User: Which surface of the target, a YgjP-like metallopeptidase domain-containing protein from the Parcubacteria group, does this nanobody cover?

Target: MSKHYRAHKERARGYVKERVETLSAVYGFQYGRIAIRNTKRSWGSCSELGNLNFNYKIVFLPDSLAEYIIVHELCHLREFNHSTRFWKHVESIIPDWKERRRALKRLERLPARVLYCSKEN

Starting nanobody: QVQLVESVGGLVQPGDSLRLSCAASGPTSIILVMAWFRQVPGKEREFVSHIFDNGFPNYADSVEGRFTISRDSAKRTVYLQMNTLAPEDTAAYYCAALFFSPDSEEDDDPFDSWGQGTLVTVSS

Predicted complex (target, then binder):
Amino acid sequence: MSKHYRAHKERARGYVKERVETLSAVYGFQYGRIAIRNTKRSWGSCSELGNLNFNYKIVFLPDSLAEYIIVHELCHLREFNHSTRFWKHVESIIPDWKERRRALKRLERLPARVLYCSKEN
Amino acid sequence: QVQLVESVGGLVQPGDSLRLSCAASGPTSIILVMAWFRQVPGKEREFVSHIFDNGFPNYADSVEGRFTISRDSAKRTVYLQMNTLAPEDTAAYYCAALFFSPDSEEDDDPFDSWGQGTLVTVSS
């Protein structure tokens, strides 16, 4: 476990947990466990059992993009695939989701060191 | 079209400090990231620091602990406080911005706008 990941993992857990709890109370999501990960290829995932996973680096993103990631994974509790119905759920919570997704993709084009603010030791 | 204007740089001695600023002017656009890069003649432009709109900063390894980036959202301005300057910090420093909703979809450059650059010279 990297020193950077260890240093920020619990802050990331608190950040994500607070937002998932708030959104779930408002929109009626039923979720399983929340886990914090250090992955290279994804910001989050949702299992078929409703377990939510989030990259710890989410805490270094602007809040609007972090919110989009969290809502995206929560909406998988309703629609497993990226169907039209899935995006309708996302849109009902985040009407500007297309702009947020596009901005996030543009941020991902920055060098990894710049985007994720860390070099693994 | 948003314009970025850097402050005047300077000639300083090793160990000195210098503060740069970069102000965005023109049409109001949401600025997602403001960043500093630098370039030594004959070399590629290198990342120095950036700051997200939520205030979280990131630094290149070469400047971490010596440089501090900050922002003033009301003035749409980013600052770079450069402490403990050394000859290897000599470069042209450029400000850059990435917008939430850019005008163009065609862009080979991750940043939407760049300043003209300002020279910082640390005597050897």

Model: The modelled site joins a hydrophobic patch around target F60, P62, L107 and L110 to a charged helical stretch bearing E99, R102, R106 and R109. All structures and outcomes here are computed, not measured. Numbering is sequential along each chain, and each variant is compared with the parent, the best design so far.

User: What does F56L/D109Y do?

Model: It is predicted to impair binding, so the starting design stays. CDR2 loses an aromatic ring and CDR3 trades an acid for one. Neither design can be placed reliably on the target, so contacts cannot explain the result.

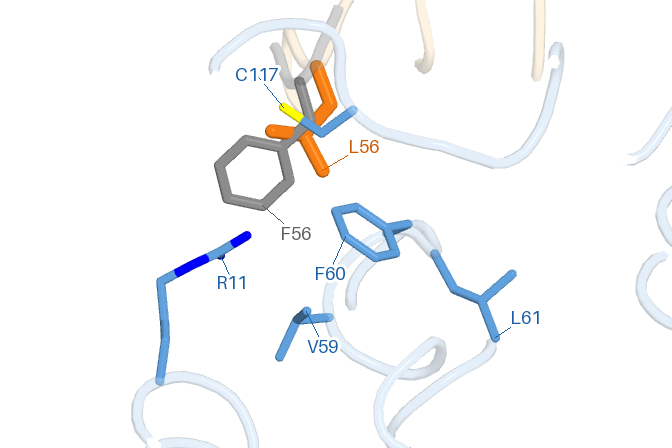
F56L near target V59, F60 and L61, with the old side chain gray, the new one orange and target residues blue. These views use one predicted model apiece and draw its polar contacts as dashes; the text counts only contacts that most of the models share.

User: And D53S/F100L?

Model: This is a far better predicted binder and becomes the parent. The nanobody now has a credible placement, with S53 in CDR2 grazing target P62 and L100 in CDR3 resting against target E99 and R100. Shedding a charge beside a hydrophobic patch may help, but neither swap is tested alone.

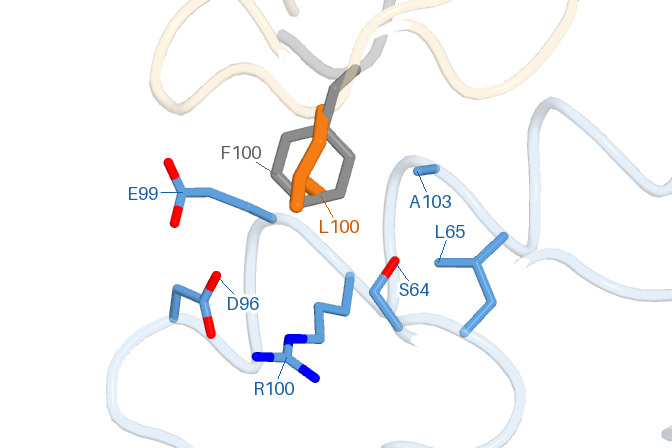
F100L among target L65, E99, R100 and A103.

User: What about N54S/F56Y in CDR2?

Model: The calculation strongly favors it, and both swaps carry forward. Binder N54 hydrogen-bonds to the backbone of target F60 and L61, while the smaller serine bonds only to F60. The ring at binder 56 stays against target F60, leaves V114 and, now bearing a hydroxyl, hydrogen-bonds to H4. Elsewhere, binder S104 meets target R106, though several contacts go, including a salt bridge from binder E64 to target R113. A better CDR2 fit may outweigh those losses.

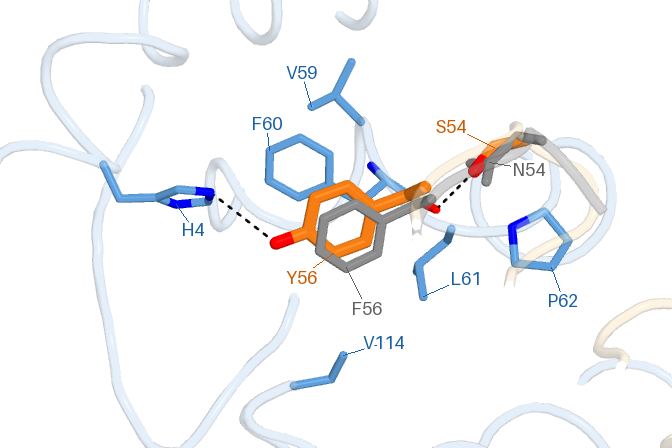
N54S/F56Y with target H4, F60, L61 and V114.

User: How does S101T/D103S/E105D fare in CDR3?

Model: It is predicted to be tolerated, without gain, so the parent stays. Binder 101 remains marginal and 103 still has no lasting partner. Backbone hydrogen bonds form from binder D105 to target R102 and binder F99 to target R106, perhaps offsetting lost packing by binder P102 and S104.

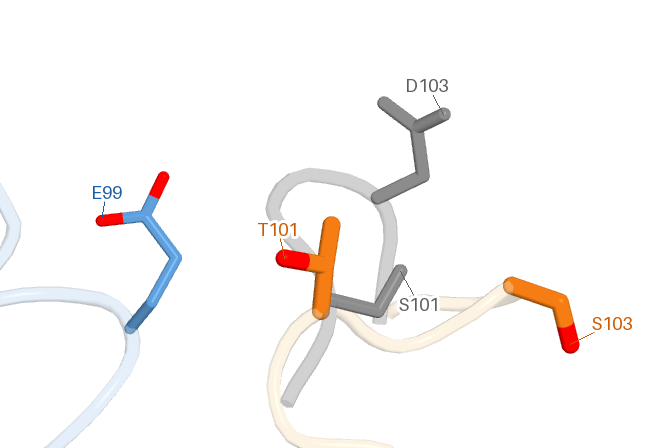
S101T/D103S near target E99.

User: And S101T/P102N?

Model: Predicted binding is about the same, and the parent is kept. Binder P102 lies against target E99 and hydrogen-bonds through its backbone to R102, whereas asparagine only brushes that arginine. Binder P110 gains contact with target R106. The rigid proline at 102 seems dispensable here.

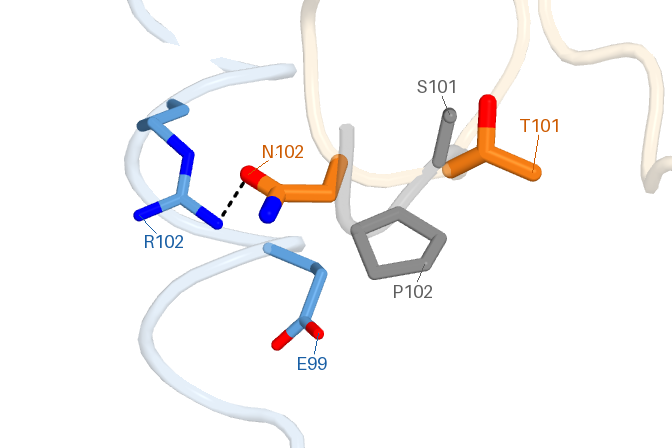
S101T/P102N beside target E99 and R102.

User: What happens with E105H/F111K?

Model: This CDR3 pair is predicted to be very damaging and is dropped. In the parent, binder E105 skims target R106 and binder F111 covers target L110; the variant has no dependable placement. Putting a charge against that leucine is a plausible cause, though the histidine may contribute.

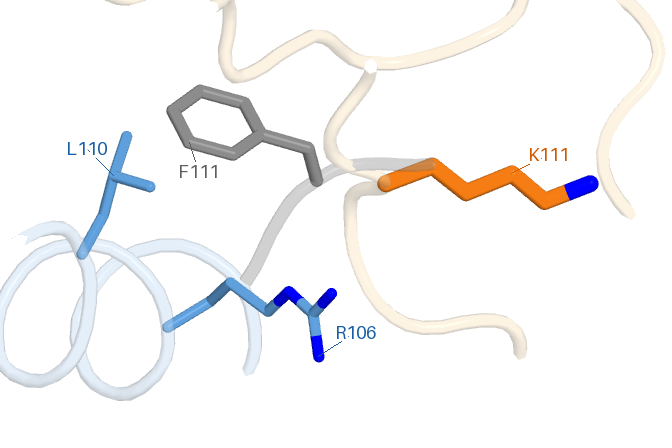
F111K with target R106 and L110.

User: What of S53G/D107K/D112P?

Model: It is a far poorer predicted binder and is set aside. Binder 53 still grazes target P62, and binder 107 keeps its backbone bond to target R109. Proline at 112 in CDR3, however, removes the salt bridge to target R106, and binder V33 and H50 come off target L110. New backbone bonds to R106 apparently cannot compensate.

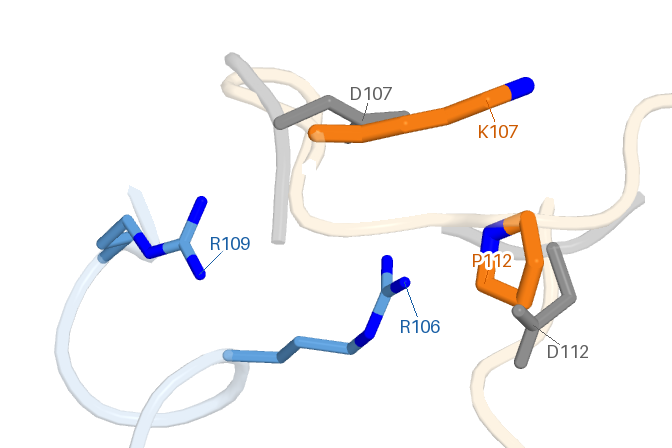
D107K/D112P beside target R106 and R109.

User: How about V33L/H50V/S54Y, across CDR1 and CDR2?

Model: The calculation strongly disfavors it, leaving the parent in place. Binder 33 and 50 both lose their close fit on target L110, with V50 meeting target V114 instead. Binder Y54 gives up serine's bond to the target F60 backbone. Framework F47 also moves from target P111 to V114, suggesting that the altered side-chain sizes shift the whole nanobody.

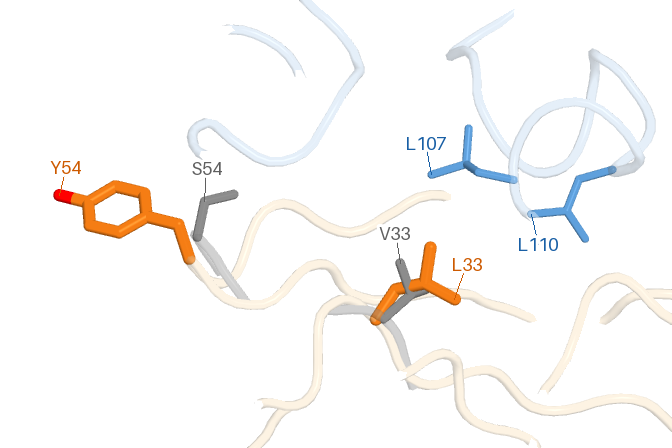
V33L/S54Y with target L107 and L110, the old binder laid onto the new pose.

User: And D108Y/P110L in CDR3?

Model: The calculation is essentially neutral, so neither swap is kept. Binder 108 only skirts target R109 either way. Leucine at binder 110 preserves the backbone bond to target R106 and extends its packing from target L110 to R106 and R109. Binder L100 and P102 lose contact with target E99, which may cancel the benefit.

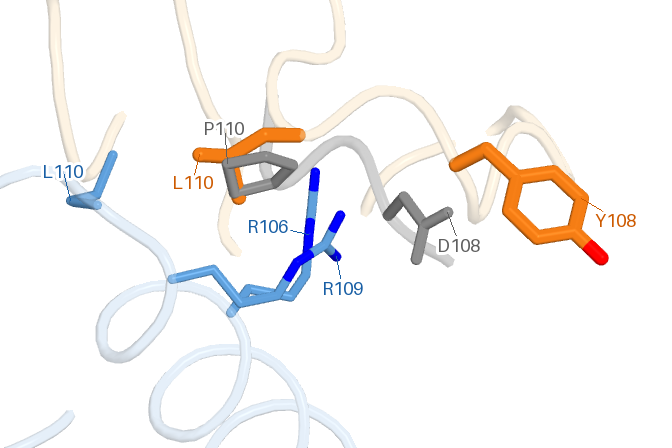
D108Y/P110L with target R106, R109 and L110.

User: What does S54D/F111M do?

Model: It is predicted to weaken binding greatly and is discarded. Aspartate loses serine's hydrogen bond to the target F60 backbone and brings a charge near hydrophobic residues. Methionine makes a backbone bond to target R106 but lacks the ring's contact with L110. Either loss could matter.

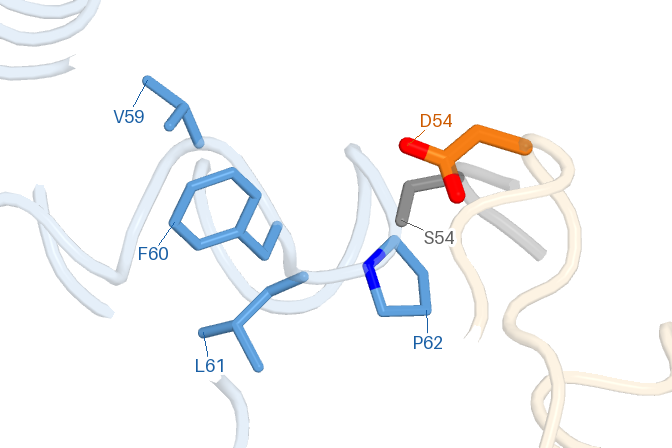
S54D near target V59, F60, L61 and P62.

User: What about H50K/L100P/D107Q?

Model: These swaps are predicted to impair binding severely, and the parent stands. Its H50 sits on target L110, its L100 on target E99 and R100, and its D107 backbone bonds to target R109. The variant's position is uncertain, so I can only infer that lysine suits the leucine poorly or that proline distorts CDR3.

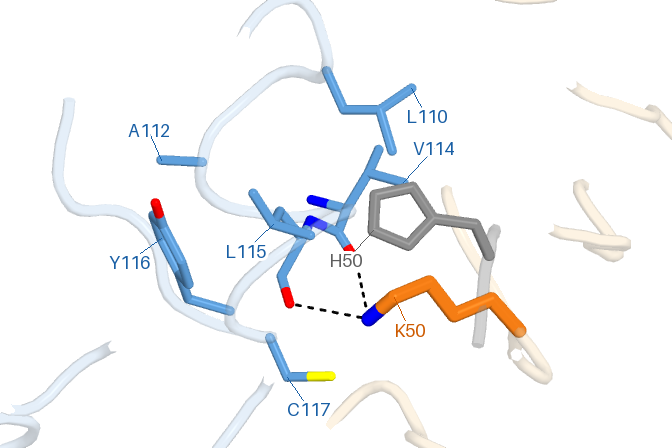
H50K near target L110, V114 and L115.

User: And V33I/P102R/E105P?

Model: This variant is a poorer predicted binder and is not retained. Binder I33 reaches target L107 as well as L110, and binder 105 stays peripheral. Arginine at binder 102 keeps contact with target E99 but loses the backbone bond to target R102, while binder S104 leaves target R106. Moving a proline along CDR3 may unsettle its shape.

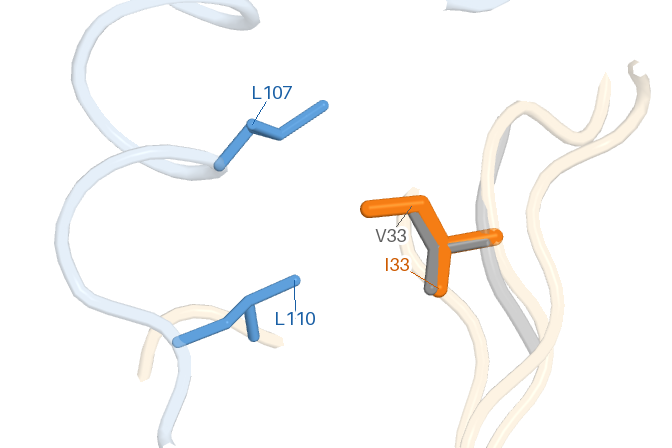
V33I beside target L107 and L110.

User: How does P57T/D103S/D112H fare?

Model: It is predicted to be advantageous and becomes the parent. Binder H112 replaces the salt bridge to target R106 with a hydrogen bond and packing, as a polar ring can against arginine. Binder S103 gains a backbone bond to target R102, while T57 in CDR2, like the proline, has no stable partner. Binder L98 also regains target L107, although binder Y56 loses its bond to target H4. CDR3 may sit better along the helix, but no single swap can take the credit.

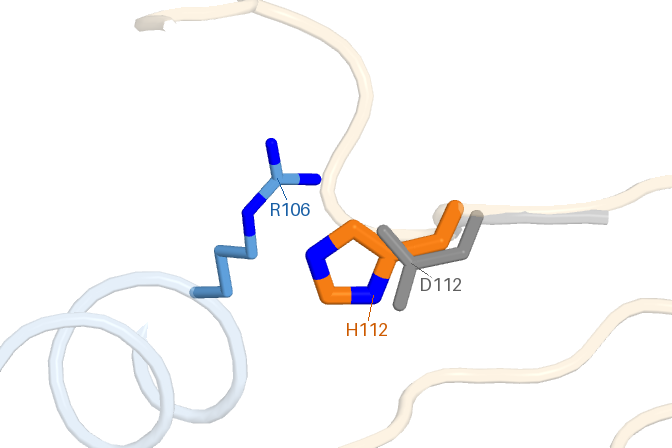
D112H beside target R106.

User: What happens with F52M/S101R/S104N?

Model: Binding is predicted to weaken, so the parent remains. In CDR2, M52 keeps phenylalanine's contacts with target P62, L107 and L115 but misses L110. In CDR3, binder 101 through 103 lose their backbone bonds to target R102, and binder 104 no longer leans on it. A new arginine may be unwelcome beside this arginine-rich helix.

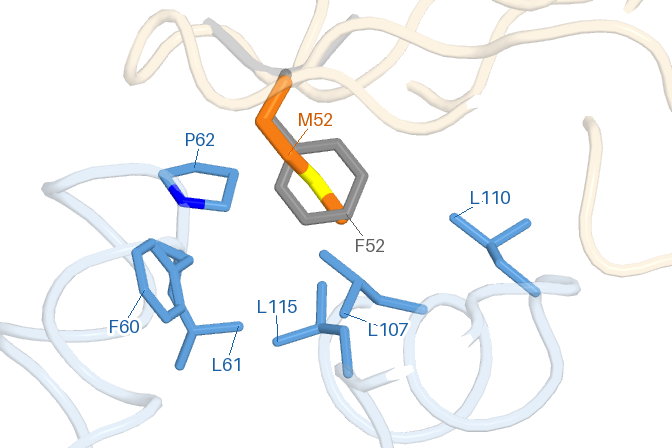
F52M among target P62, L107, L110 and L115.

User: What of S54L/D109E?

Model: It is heavily disfavored by the calculation and is dropped. The parent bonds through S54 to the target F60 backbone and through its D109 backbone to target R106; the variant has no trustworthy placement. Since D109E keeps its charge, losing the small hydroxyl side chain is the likelier, though unproven, cause.

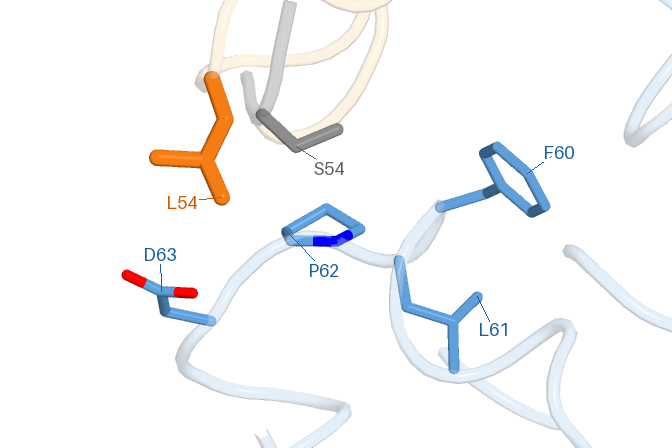
S54L near target F60, L61 and P62.

User: And V33I/L98E?

Model: The pair is predicted to be highly damaging and is not kept. In the parent, V33 touches target L110 and CDR3's L98 nestles against target R106 and L107. The variant cannot be positioned with confidence. Burying an acid beside target L107 may cost more than the nearby arginine repays, though L98E is not tested alone.

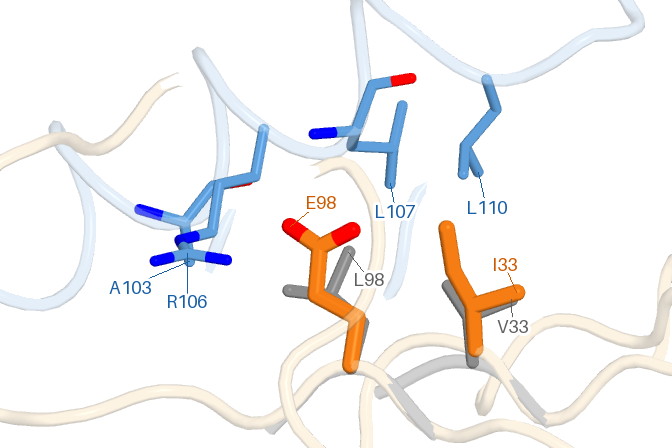
V33I/L98E with target R106, L107 and L110, the variant laid onto the earlier design's pose.

User: Which design comes out best overall?

Model: The one carrying D53S/N54S/F56Y/P57T/F100L/D103S/D112H, a far better predicted binder than the start, with a confidently modelled interface.

Its sequence: QVQLVESVGGLVQPGDSLRLSCAASGPTSIILVMAWFRQVPGKEREFVSHIFSSGYTNYADSVEGRFTISRDSAKRTVYLQMNTLAPEDTAAYYCAALFLSPSSEEDDDPFHSWGQGTLVTVSS

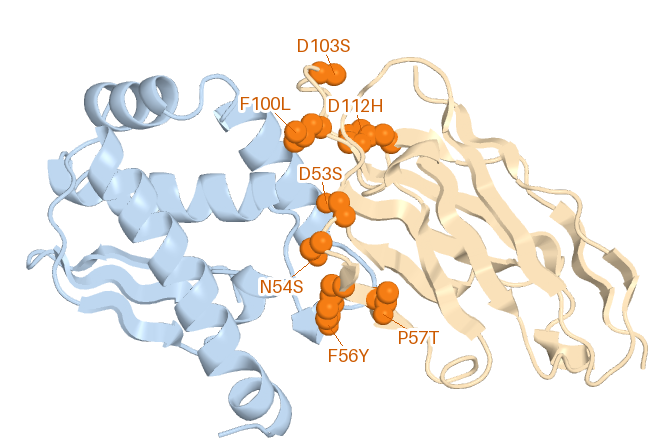
The whole final complex, target pale blue and binder pale orange, with side chains that differ from the start as orange spheres.

User: So what does this target want from a binder?

Model: The predictions favor uncharged, largely hydrophobic cover for its nonpolar patch. Binder V33, H50, F52, P110 and F111 surround target L110, binder L98 meets target L107, and framework F37 and F47 cover target P111. Near target F60 and P62, they favor serines at binder 53 and 54 and a tyrosine at 56.

Along the charged helix, they favor leucine at binder 100, histidine at 112 against target R106, and a CDR3 shape that offers its backbone to target R102, R106 and R109. Binder 101, 102, 108 and 110 tolerate some substitution.

Because the swaps come in groups, lessons about single positions are inferences. With that caution, the predictions argue against charges at binder 50, 98 and 111, bulky or acidic residues at 54, loss of the rings at 52 and 111, and new prolines in CDR3.